An antibody Fv against adenylate kinase

The starting design is an antibody Fv that sits on helices, a strand and the C-terminal tail of adenylate kinase.

Target: MRLILLGPPGAGKGTQAGLLTKKHGIPQLSTGDMLRAAVAQQSEIGKRAKAVMDAGQLVSDEIVNQIVSERIDAPDCANGFILDGYPRTVPQAQALSQMLSGKGLKLDAVIELKVDENALVKRMESRVAETIAKGAQVRSDDNPEAFRKRLVEYREKTAPLSSYYAGTGELRIINGMAPVEEVTAEIERILVPA

Starting design: VH: QVQLVQSGAEVKKPGASVKVSCKASGYTITNSYYHWVRQAPGQGLEWIGKIFPLNNATHFNQKFEDRATLTVDRSTSTVYMELSSLRSEDTAVYYCAKSDYRALGYWGQGTTVTVSS VL: DIQMTQSPSSLSASVGDRVTITCRTSGNIGYDLAWYQQKPGKAPKLLIYNANYLADAVPSRFSGSGSGTDYTLTISSLQPEDFATYYCQHSRRFPYTFGGGTKVEIK

Folding the sequences together gives this model.
């Protein structure tokens, strides 16, 4: 089982990743975790990544792609994995397609959790109101205005990626506003061979 | 706007081969699968196969696997289908199509291939 | 191979009629179903993808429904330009197959 999960903040992406990793015994792979692990292992690519980060620079696509390539070769990825936060761009998605093909592997699906952005903002506002009612402090990142901005940024950055995976036929759109159990069941239905 | 423009009509004898071209524009050819579908006169649609131009991955209908070849020239944004050992029942209109959401979102105009003795 | 059975093979209808076309599959294809419209001498045109999503620039009188093995294309109010042949197609597993078609004719 080899998946990419796409979804904006508040779509339930983390909840679905947690349920799927536990059920299928596969790791969730984030770009940050893979970078940290490569640096800690002092692999050749990890040393290159560390040098760039120590110089205050952003890690290149070439370095990130190589780190992903090495990470998915690890034994805990033998039954598959869930990628989160990678790819973020069409060039990275193309690199992943070529990387997997070269390893005799393929993605099973790219799952996009479709959301109602206004409903997500309302959920955030309700959580803030509950926090205030309980006498707790509202976190700075629970700001509805900041949350709306993150939703817009997510949509703009993801649109080319969604278009790429629509063209490959790997993209599957799921109602991210459905109950958790229904979302999980739909993801599993997509993955079952006929 | 995505456009798929196919090569012109072909007349062939049994046992020959035909190669049909499909030039894509308005879209980056390495970002989609391209399919081939045929329609015999007065008949329905039959899927032949597909190719991913980024890595040349192909998948075929088993019926055509031994006779069909799919290729791409990325420099001209052109996908090709070659069908060998032609028979009279291969007489059909041949379409190329671009994948969109696991469906055939954009279609070429079709290429008529006539196989007659 | 997954067999795609369309019903009816042809129908006659008047402008303004509600038209329903069915597609039944020999195996579970989930939501991996598309509907196409084809007019004589023309390439097919995508109407519906993923069983119930309307393709770009397709009028809202077209709708798709169903999952698993039973699917329906509905035209809520038939227009003169809707007289054509309609095909269902699955993309669940290889080979992809099409239904036999449904010809919609003027009554």
């Amino acid at each position: 089982m080899r998946l990419i999960l796409l979804g904006p903040p508040g779509a339930g992406k983390g909840t679905q990743a947690g349920l799927l990793t536990k059920k299928h015994g596969i790791p969730q792979l984030s770009t940050g975790d893979m970078l940290r692990a490569a640096v800690a292992q002092q692999s050749e690519i990890g040393k290159r990544a560390k040098a760039v980060m120590d110089a205050g620079q952003l890690v290149s696509d070439e370095i990130v792609n190589q780190i992903v390539s090495e990470r998915i070769d690890a034994p805990d990825c033998a039954n598959g994995f869930i990628l989160d936060g990678y790819p973020r761009t069409v060039p990275q998605a193309q690199a992943l397609s070529q990387m997997l093909s070269g390893k005799g592997l393929k993605l099973d699906a790219v799952i996009e959790l479709k959301v109602d952005e206004n409903a997500l903002v309302k959920r955030m506002e309700s959580r803030v109101a509950e926090t205030i009612a309980k006498g707790a402090q509202v976190r700075s990142d629970d700001n509805p205005e900041a949350f709306r901005k993150r939703l817009v940024e997510y949509r703009e950055k993801t649109a080319p990626l969604s278009s790429y995976y629509a063209g490959t036929g790997e993209l599957r759109i799921i109602n991210g506003m459905a109950p958790v159990e229904e979302v999980t069941a739909e993801i599993e239905r997509i993955l079952v061979p006929a | 706007q995505v456009q798929l423009v196919q090569s012109g009509a072909e007349v062939k004898k049994p046992g020959a081969s035909v190669k049909v071209s499909c030039k894509a524009s308005g879209y980056t050819i390495t970002n989609s699968y391209y399919h081939w579908v045929r329609q015999a006169p007065g008949q329905g649609l039959e899927w032949i196969g597909k190719i991913f131009p980024l890595n040349n991955a192909t998948h075929f209908n088993q019926k055509f696997e031994d006779r069909a070849t799919l290729t791409v020239d990325r420099s001209t944004s052109t996908v090709y289908m070659e069908l060998s050992s032609l028979r009279s029942e291969d007489t059909a209109v041949y379409y190329c199509a671009k994948s969109d959401y696991r469906a055939l979102g954009y279609w070429g105009q079709g290429t008529t291939v006539t196989v007659s003795s | 191979d997954i067999q795609m059975t369309q019903s009816p093979s042809s129908l006659s209808a008047s402008v303004g009629d509600r038209v329903t076309i069915t597609c039944r599959t020999s195996g579970n294809i989930g939501y991996d179903l598309a509907w196409y419209q084809q007019k004589p001498g023309k390439a097919p045109k995508l109407l519906i993808y993923n069983a119930n999503y309307l393709a770009d620039a397709v009028p809202s009188r077209f709708s798709g429904s169903g999952s698993g093995t039973d699917y329906t294309l509905t035209i809520s109010s038939l227009q003169p330009e809707d007289f054509a042949t309609y095909y269902c197609q699955h993309s669940r597993r290889f080979p992809y197959t099409f239904g036999g078609g449904t010809k919609v004719e003027i009554k």

Numbering runs sequentially along each chain, with no antibody scheme. Binder residues are labelled VH or VL, and the rest belong to the target. Nothing here comes from measurement: every structure and effect is predicted.

CDR-H1 and CDR-H2 cover Q94, Q98, Y164, G167 and T168, while CDR-H3 runs along A166 to I173. VH S32, A-to-G backbone pairings aside, hydrogen-bonds to the G167 main chain through its hydroxyl. VL D32 forms a salt bridge with R172, and CDR-L3 reaches the tail. Each mutant is built on the incumbent, the best design so far, and compared with it.

Does the mutant with VH Y33A and VH D100W outperform the starting design?

Prediction: Yes, it binds better and becomes the incumbent, carrying both substitutions forward. In CDR-H1, VH A33 keeps the tyrosine's backbone hydrogen bond with G167 and its packing on T168, so the ring seems dispensable. In CDR-H3, VH W100 rests on A166, which the aspartate only grazed. That added nonpolar contact may outweigh VH R102 losing its hold on G169, but neither substitution is tested alone.

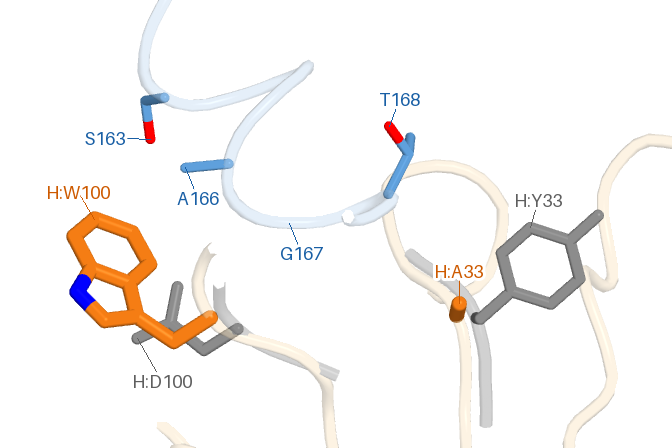
VH Y33A and VH D100W beside A166, G167 and T168, with old side chains gray, new ones orange and target residues blue. Each close-up shows one of several predicted models, with close polar atoms joined by dashes; the text counts only contacts that most of the models share.

Would one anticipate weaker binding with VH S32Q and VH L54Y?

Prediction: Yes, much weaker. VH Q32 still touches G167 but loses the serine's hydrogen bond to its backbone, perhaps because glutamine is too long. In CDR-H2, VH Y54 lies against Q94 and Q98 as leucine did. A new bond from VH Y101 to E112 does not rescue the pair.

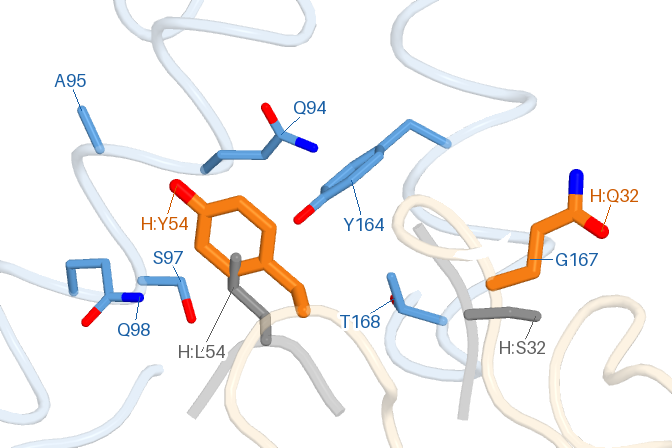
VH S32Q and VH L54Y with Q94, Q98, Y164 and G167.

Do VH L54Y, VH A103S and VL R92Y together do anything to binding?

Prediction: Yes, they weaken it greatly. VH Y54 now adds hydrogen bonds to Q94 and Q98, and VH 103 has no lasting contact as either residue. In CDR-L3, VL Y92 leans on R189 but gives up the arginine's bonds to the R189 and V192 backbone. That loss may matter, though VH L54Y, present in both weakened mutants, is also suspect.

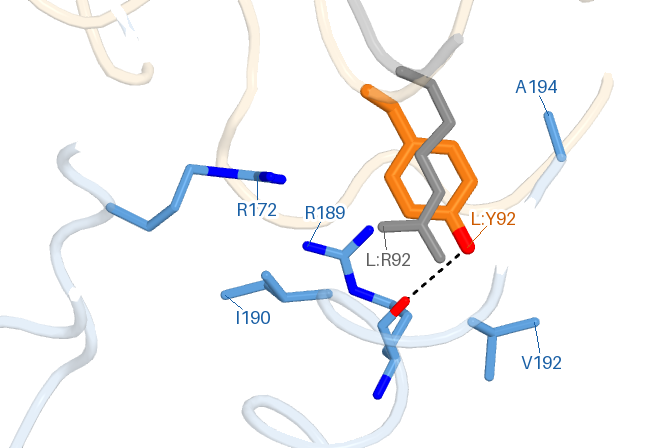
VL R92Y with R172, R189 and V192.

Does the VH S99T mutant bind more tightly than the incumbent?

Prediction: No, about as tightly, and the incumbent stays. In CDR-H3, the serine only skims A166 to G169, whereas threonine settles against G167. The extra methyl group seems to fit without adding much.

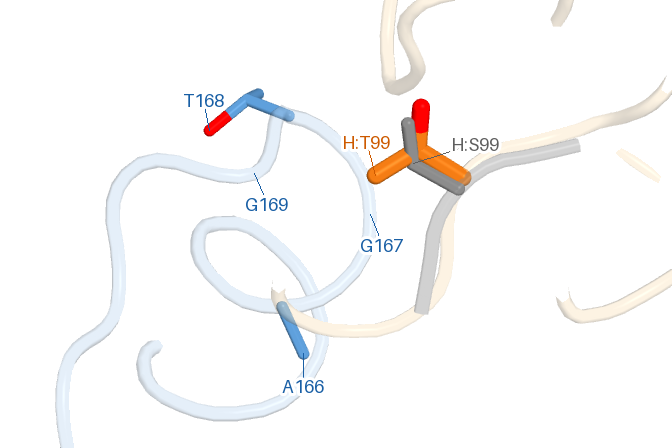
VH S99T with A166, G167, T168 and G169.

Does VH Y101M reduce binding?

Prediction: No, binding holds, and the incumbent is unchanged. Methionine preserves the backbone hydrogen bond with A166 and the packing on A166, L171 and I173. This nonpolar patch apparently accepts a flexible hydrophobic chain as readily as a ring.

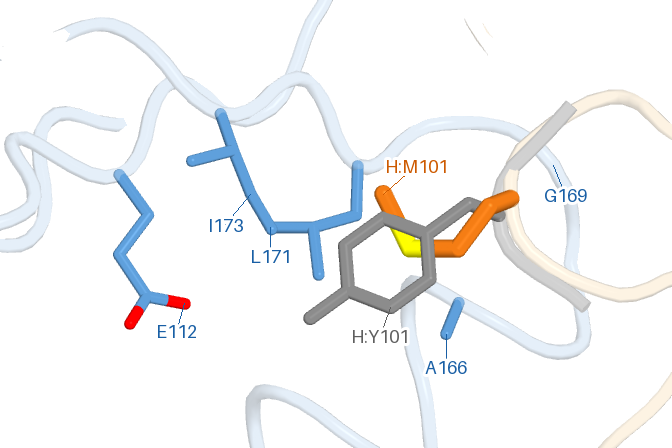
VH Y101M with A166, L171 and I173.

Should VH S99T, VH Y101M and VL R92H go into the affinity-maturation round together?

Prediction: Yes, they seem to boost binding, and all three enter the new incumbent. The VH substitutions make the same contacts as they did singly. VL H92 removes a positive charge near R172, hydrogen-bonds to the backbone of V192 and P193, and nestles against V192 and A194. Elsewhere, VH Y27 gains a bond to the S163 backbone and VH N55 one to S101. Since each VH substitution is neutral alone, the histidine's fit to the tail is the likeliest explanation, although the three may act jointly.

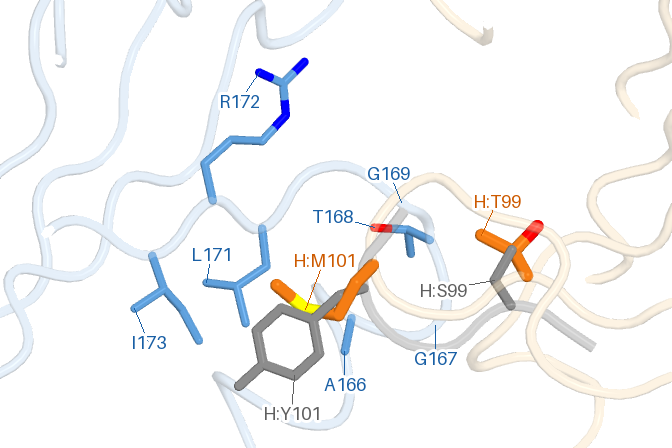
VH S99T and VH Y101M with A166, G167, L171 and I173.

Does the mutant with VH R102G, VL G30R and VL Y31F outperform the incumbent?

Prediction: No, it underperforms badly, and its position on the target is too uncertain to read contacts from. Glycine removes the CDR-H3 side chain that bonded to the G169 backbone. In CDR-L1, phenylalanine lacks the hydroxyl that VL Y31 offered E186, and arginine adds bulk beside R189 and V192. Any of these could contribute.

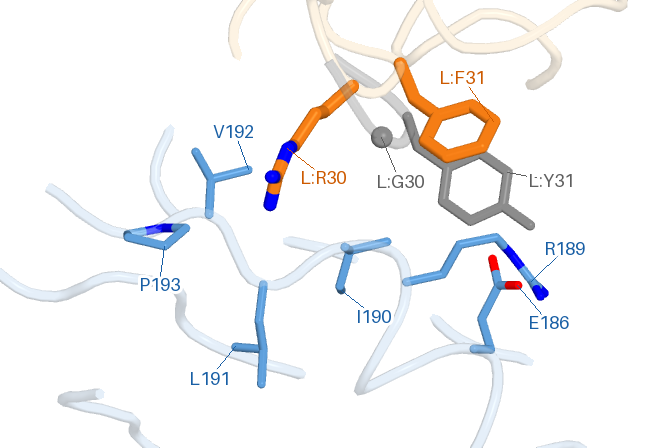
VL G30R and VL Y31F with E186, R189 and V192.

Would one anticipate the VL Y31R mutant to bind less well?

Prediction: No, comparable binding is anticipated, and the incumbent stands. Tyrosine hydrogen-bonds to E186 and lies against E186 and R189, while arginine replaces this with a salt bridge to E186. The two ways of engaging the glutamate appear to be an even trade.

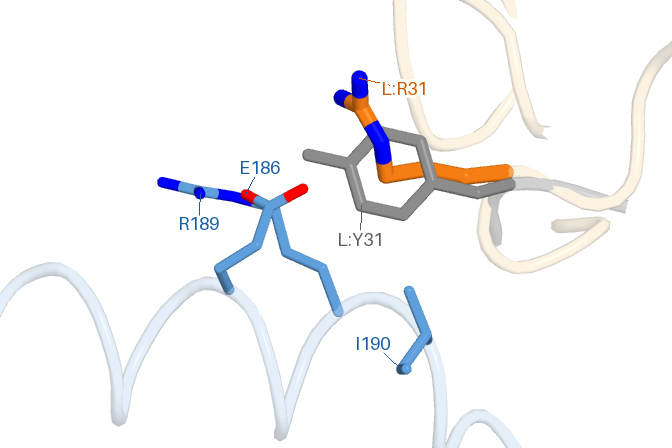
VL Y31R with E186, R189 and I190.

Does VH T30G do anything to binding?

Prediction: Yes, it weakens it. By now this CDR-H1 threonine only brushes Q94 and Y164, and glycine makes no lasting contact. So small a change in contacts hardly explains the result. Glycine may leave the loop too flexible.

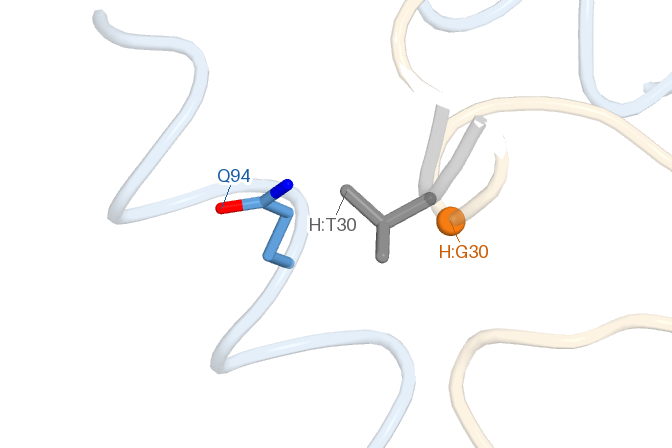
VH T30G beside Q94.

Does the mutant with VH S32T and VL H92L bind more tightly?

Prediction: No, far less tightly. VH T32 retains the serine's bond and packing at G167. VL L92 makes a backbone hydrogen bond to R172, but its nonpolar side chain cannot replace the histidine's bonds to V192 and P193, and the packing on V192 and A194 goes too. The VH Y27 and VH N55 bonds also disappear. The contacts point toward leucine, without clearing threonine.

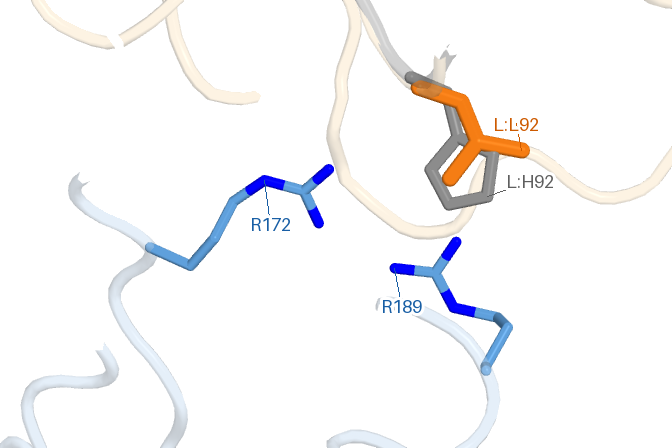
VL H92L with R172 and R189, the old binder laid onto the new pose.

Do VH T30P, VH L54M and VL N28R reduce binding?

Prediction: Yes, sharply. VH P30 makes no lasting contact and may distort CDR-H1. VH M54 keeps Q94 but lets go of Q98, and in CDR-L1, VL R28 abandons the asparagine's contact with V192. The VH Y27 and VH N55 bonds are again lost. The damage cannot be assigned to one substitution.

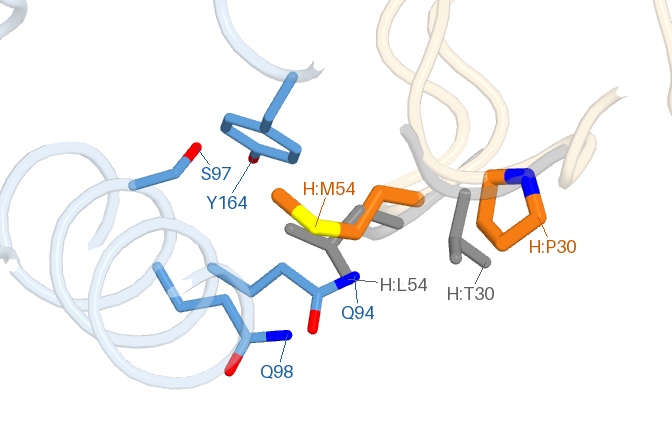
VH T30P and VH L54M with Q94, Q98 and Y164.

Should VH S32L, VH T99I and VL D32Y go into the affinity-maturation round?

Prediction: No, they seem to undermine binding severely, and no reliable binding geometry emerges. Both VH substitutions replace small hydroxyl-bearing residues at G167 with larger hydrophobic ones, which may crowd the backbone there. VL D32Y removes the charge that paired with R172. Their separate costs are unknown.

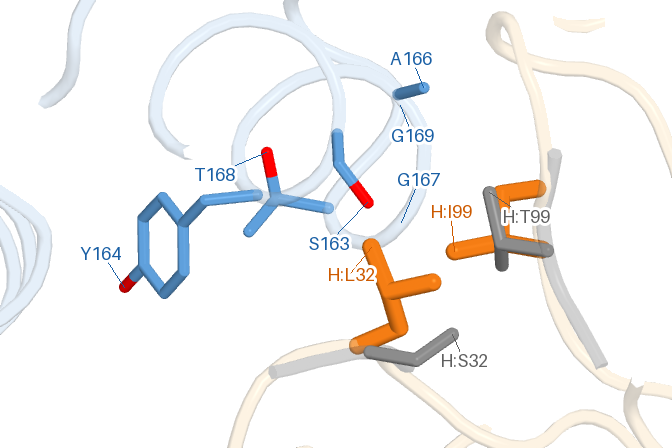
VH S32L and VH T99I with A166, G167 and T168, the mutant laid onto the earlier design's pose.

Does the mutant with VH T30V and VL N28D outperform the incumbent?

Prediction: No, they perform alike, so neither substitution is kept. VH V30 just reaches Q94, and VL D28 only skims R189 and V192, where asparagine rested on V192. VL H92 loses its P193 and A194 contacts at no evident net cost. Valine is branched like threonine, suggesting that shape matters more than the hydroxyl at VH 30.

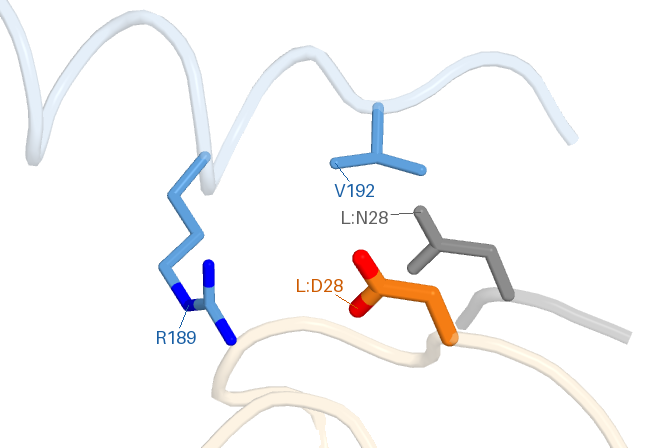
VL N28D with R189 and V192.

Would one anticipate the VL Y53K mutant to bind less well?

Prediction: No, better binding is anticipated, and this mutant becomes the incumbent. In CDR-L2, tyrosine hydrogen-bonds to the I173 backbone, while lysine scarcely reaches that residue. The contacts do not explain the gain.

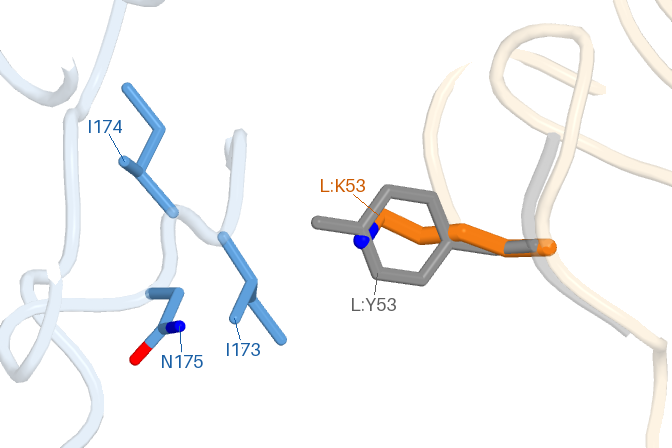
VL Y53K with I173, I174 and N175.

Does VL G30R by itself do anything to binding?

Prediction: Yes, it weakens it. Where glycine only grazed R189 and V192, arginine bonds to the backbone of I190 and V192 and lies against V192. However, VL N28 loses V192 and VL Y31 loses E186. The long side chain seems to win its contacts at its neighbours' expense.

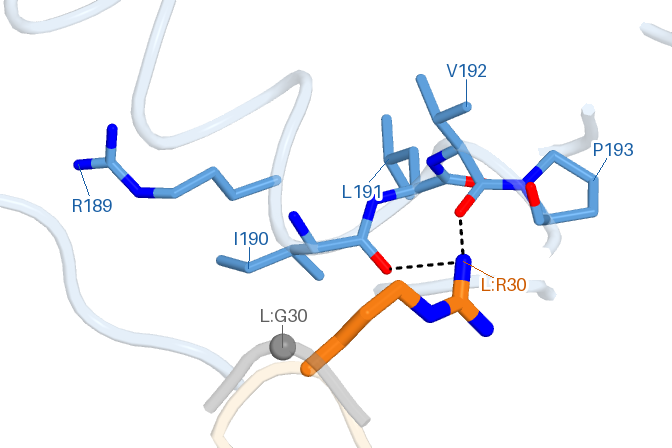
VL G30R with R189, I190 and V192.

The best design overall is the VL Y53K mutant, which also carries VH Y33A, VH S99T, VH D100W, VH Y101M and VL R92H. It is predicted to bind far better than the starting design, with a confidently modelled interface.

Final design: VH: QVQLVQSGAEVKKPGASVKVSCKASGYTITNSAYHWVRQAPGQGLEWIGKIFPLNNATHFNQKFEDRATLTVDRSTSTVYMELSSLRSEDTAVYYCAKTWMRALGYWGQGTTVTVSS VL: DIQMTQSPSSLSASVGDRVTITCRTSGNIGYDLAWYQQKPGKAPKLLIYNANKLADAVPSRFSGSGSGTDYTLTISSLQPEDFATYYCQHSHRFPYTFGGGTKVEIK

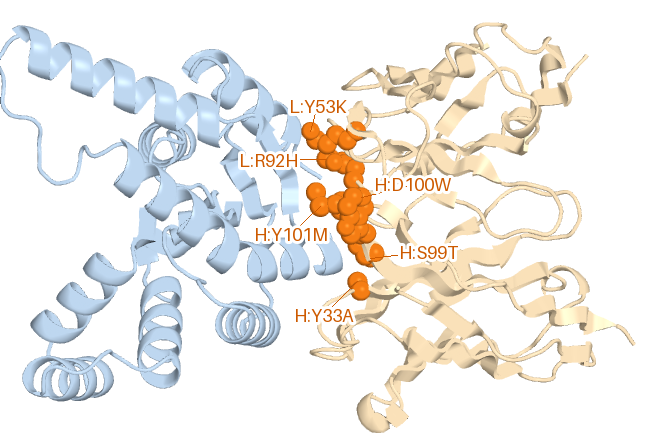
The final complex, with the target pale blue, the binder pale orange and side chains that differ from the start as orange spheres.

What does this target want from a binder?

The predictions favor close pairing with the exposed backbone from A166 to G169. That means small residues at G167 (serine at VH 32, alanine at VH 33, serine or threonine at VH 99), with VH R102 retained at G169. VH 101 suits methionine or tyrosine over L171 and I173. Tryptophan at VH 100 is favored, though tested only alongside VH A33. At Q94 and Q98, the better designs keep VH L54, with a branched residue at VH 30.

On the VL side, the predictions favor D32 opposite R172, tyrosine or arginine at position 31 for E186, histidine at 92 against the tail, and lysine over tyrosine at 53.

The clearest substitutions to avoid are glycine at VH 30 and arginine at VL 30, each predicted to weaken binding alone. Larger residues at VH 32, replacements for VH L54, tyrosine or leucine at VL 92, and loss of VH R102 or VL D32 are disfavored only in combinations. Extra hydrogen bonds are no guarantee of better predicted binding, especially when they displace existing contacts.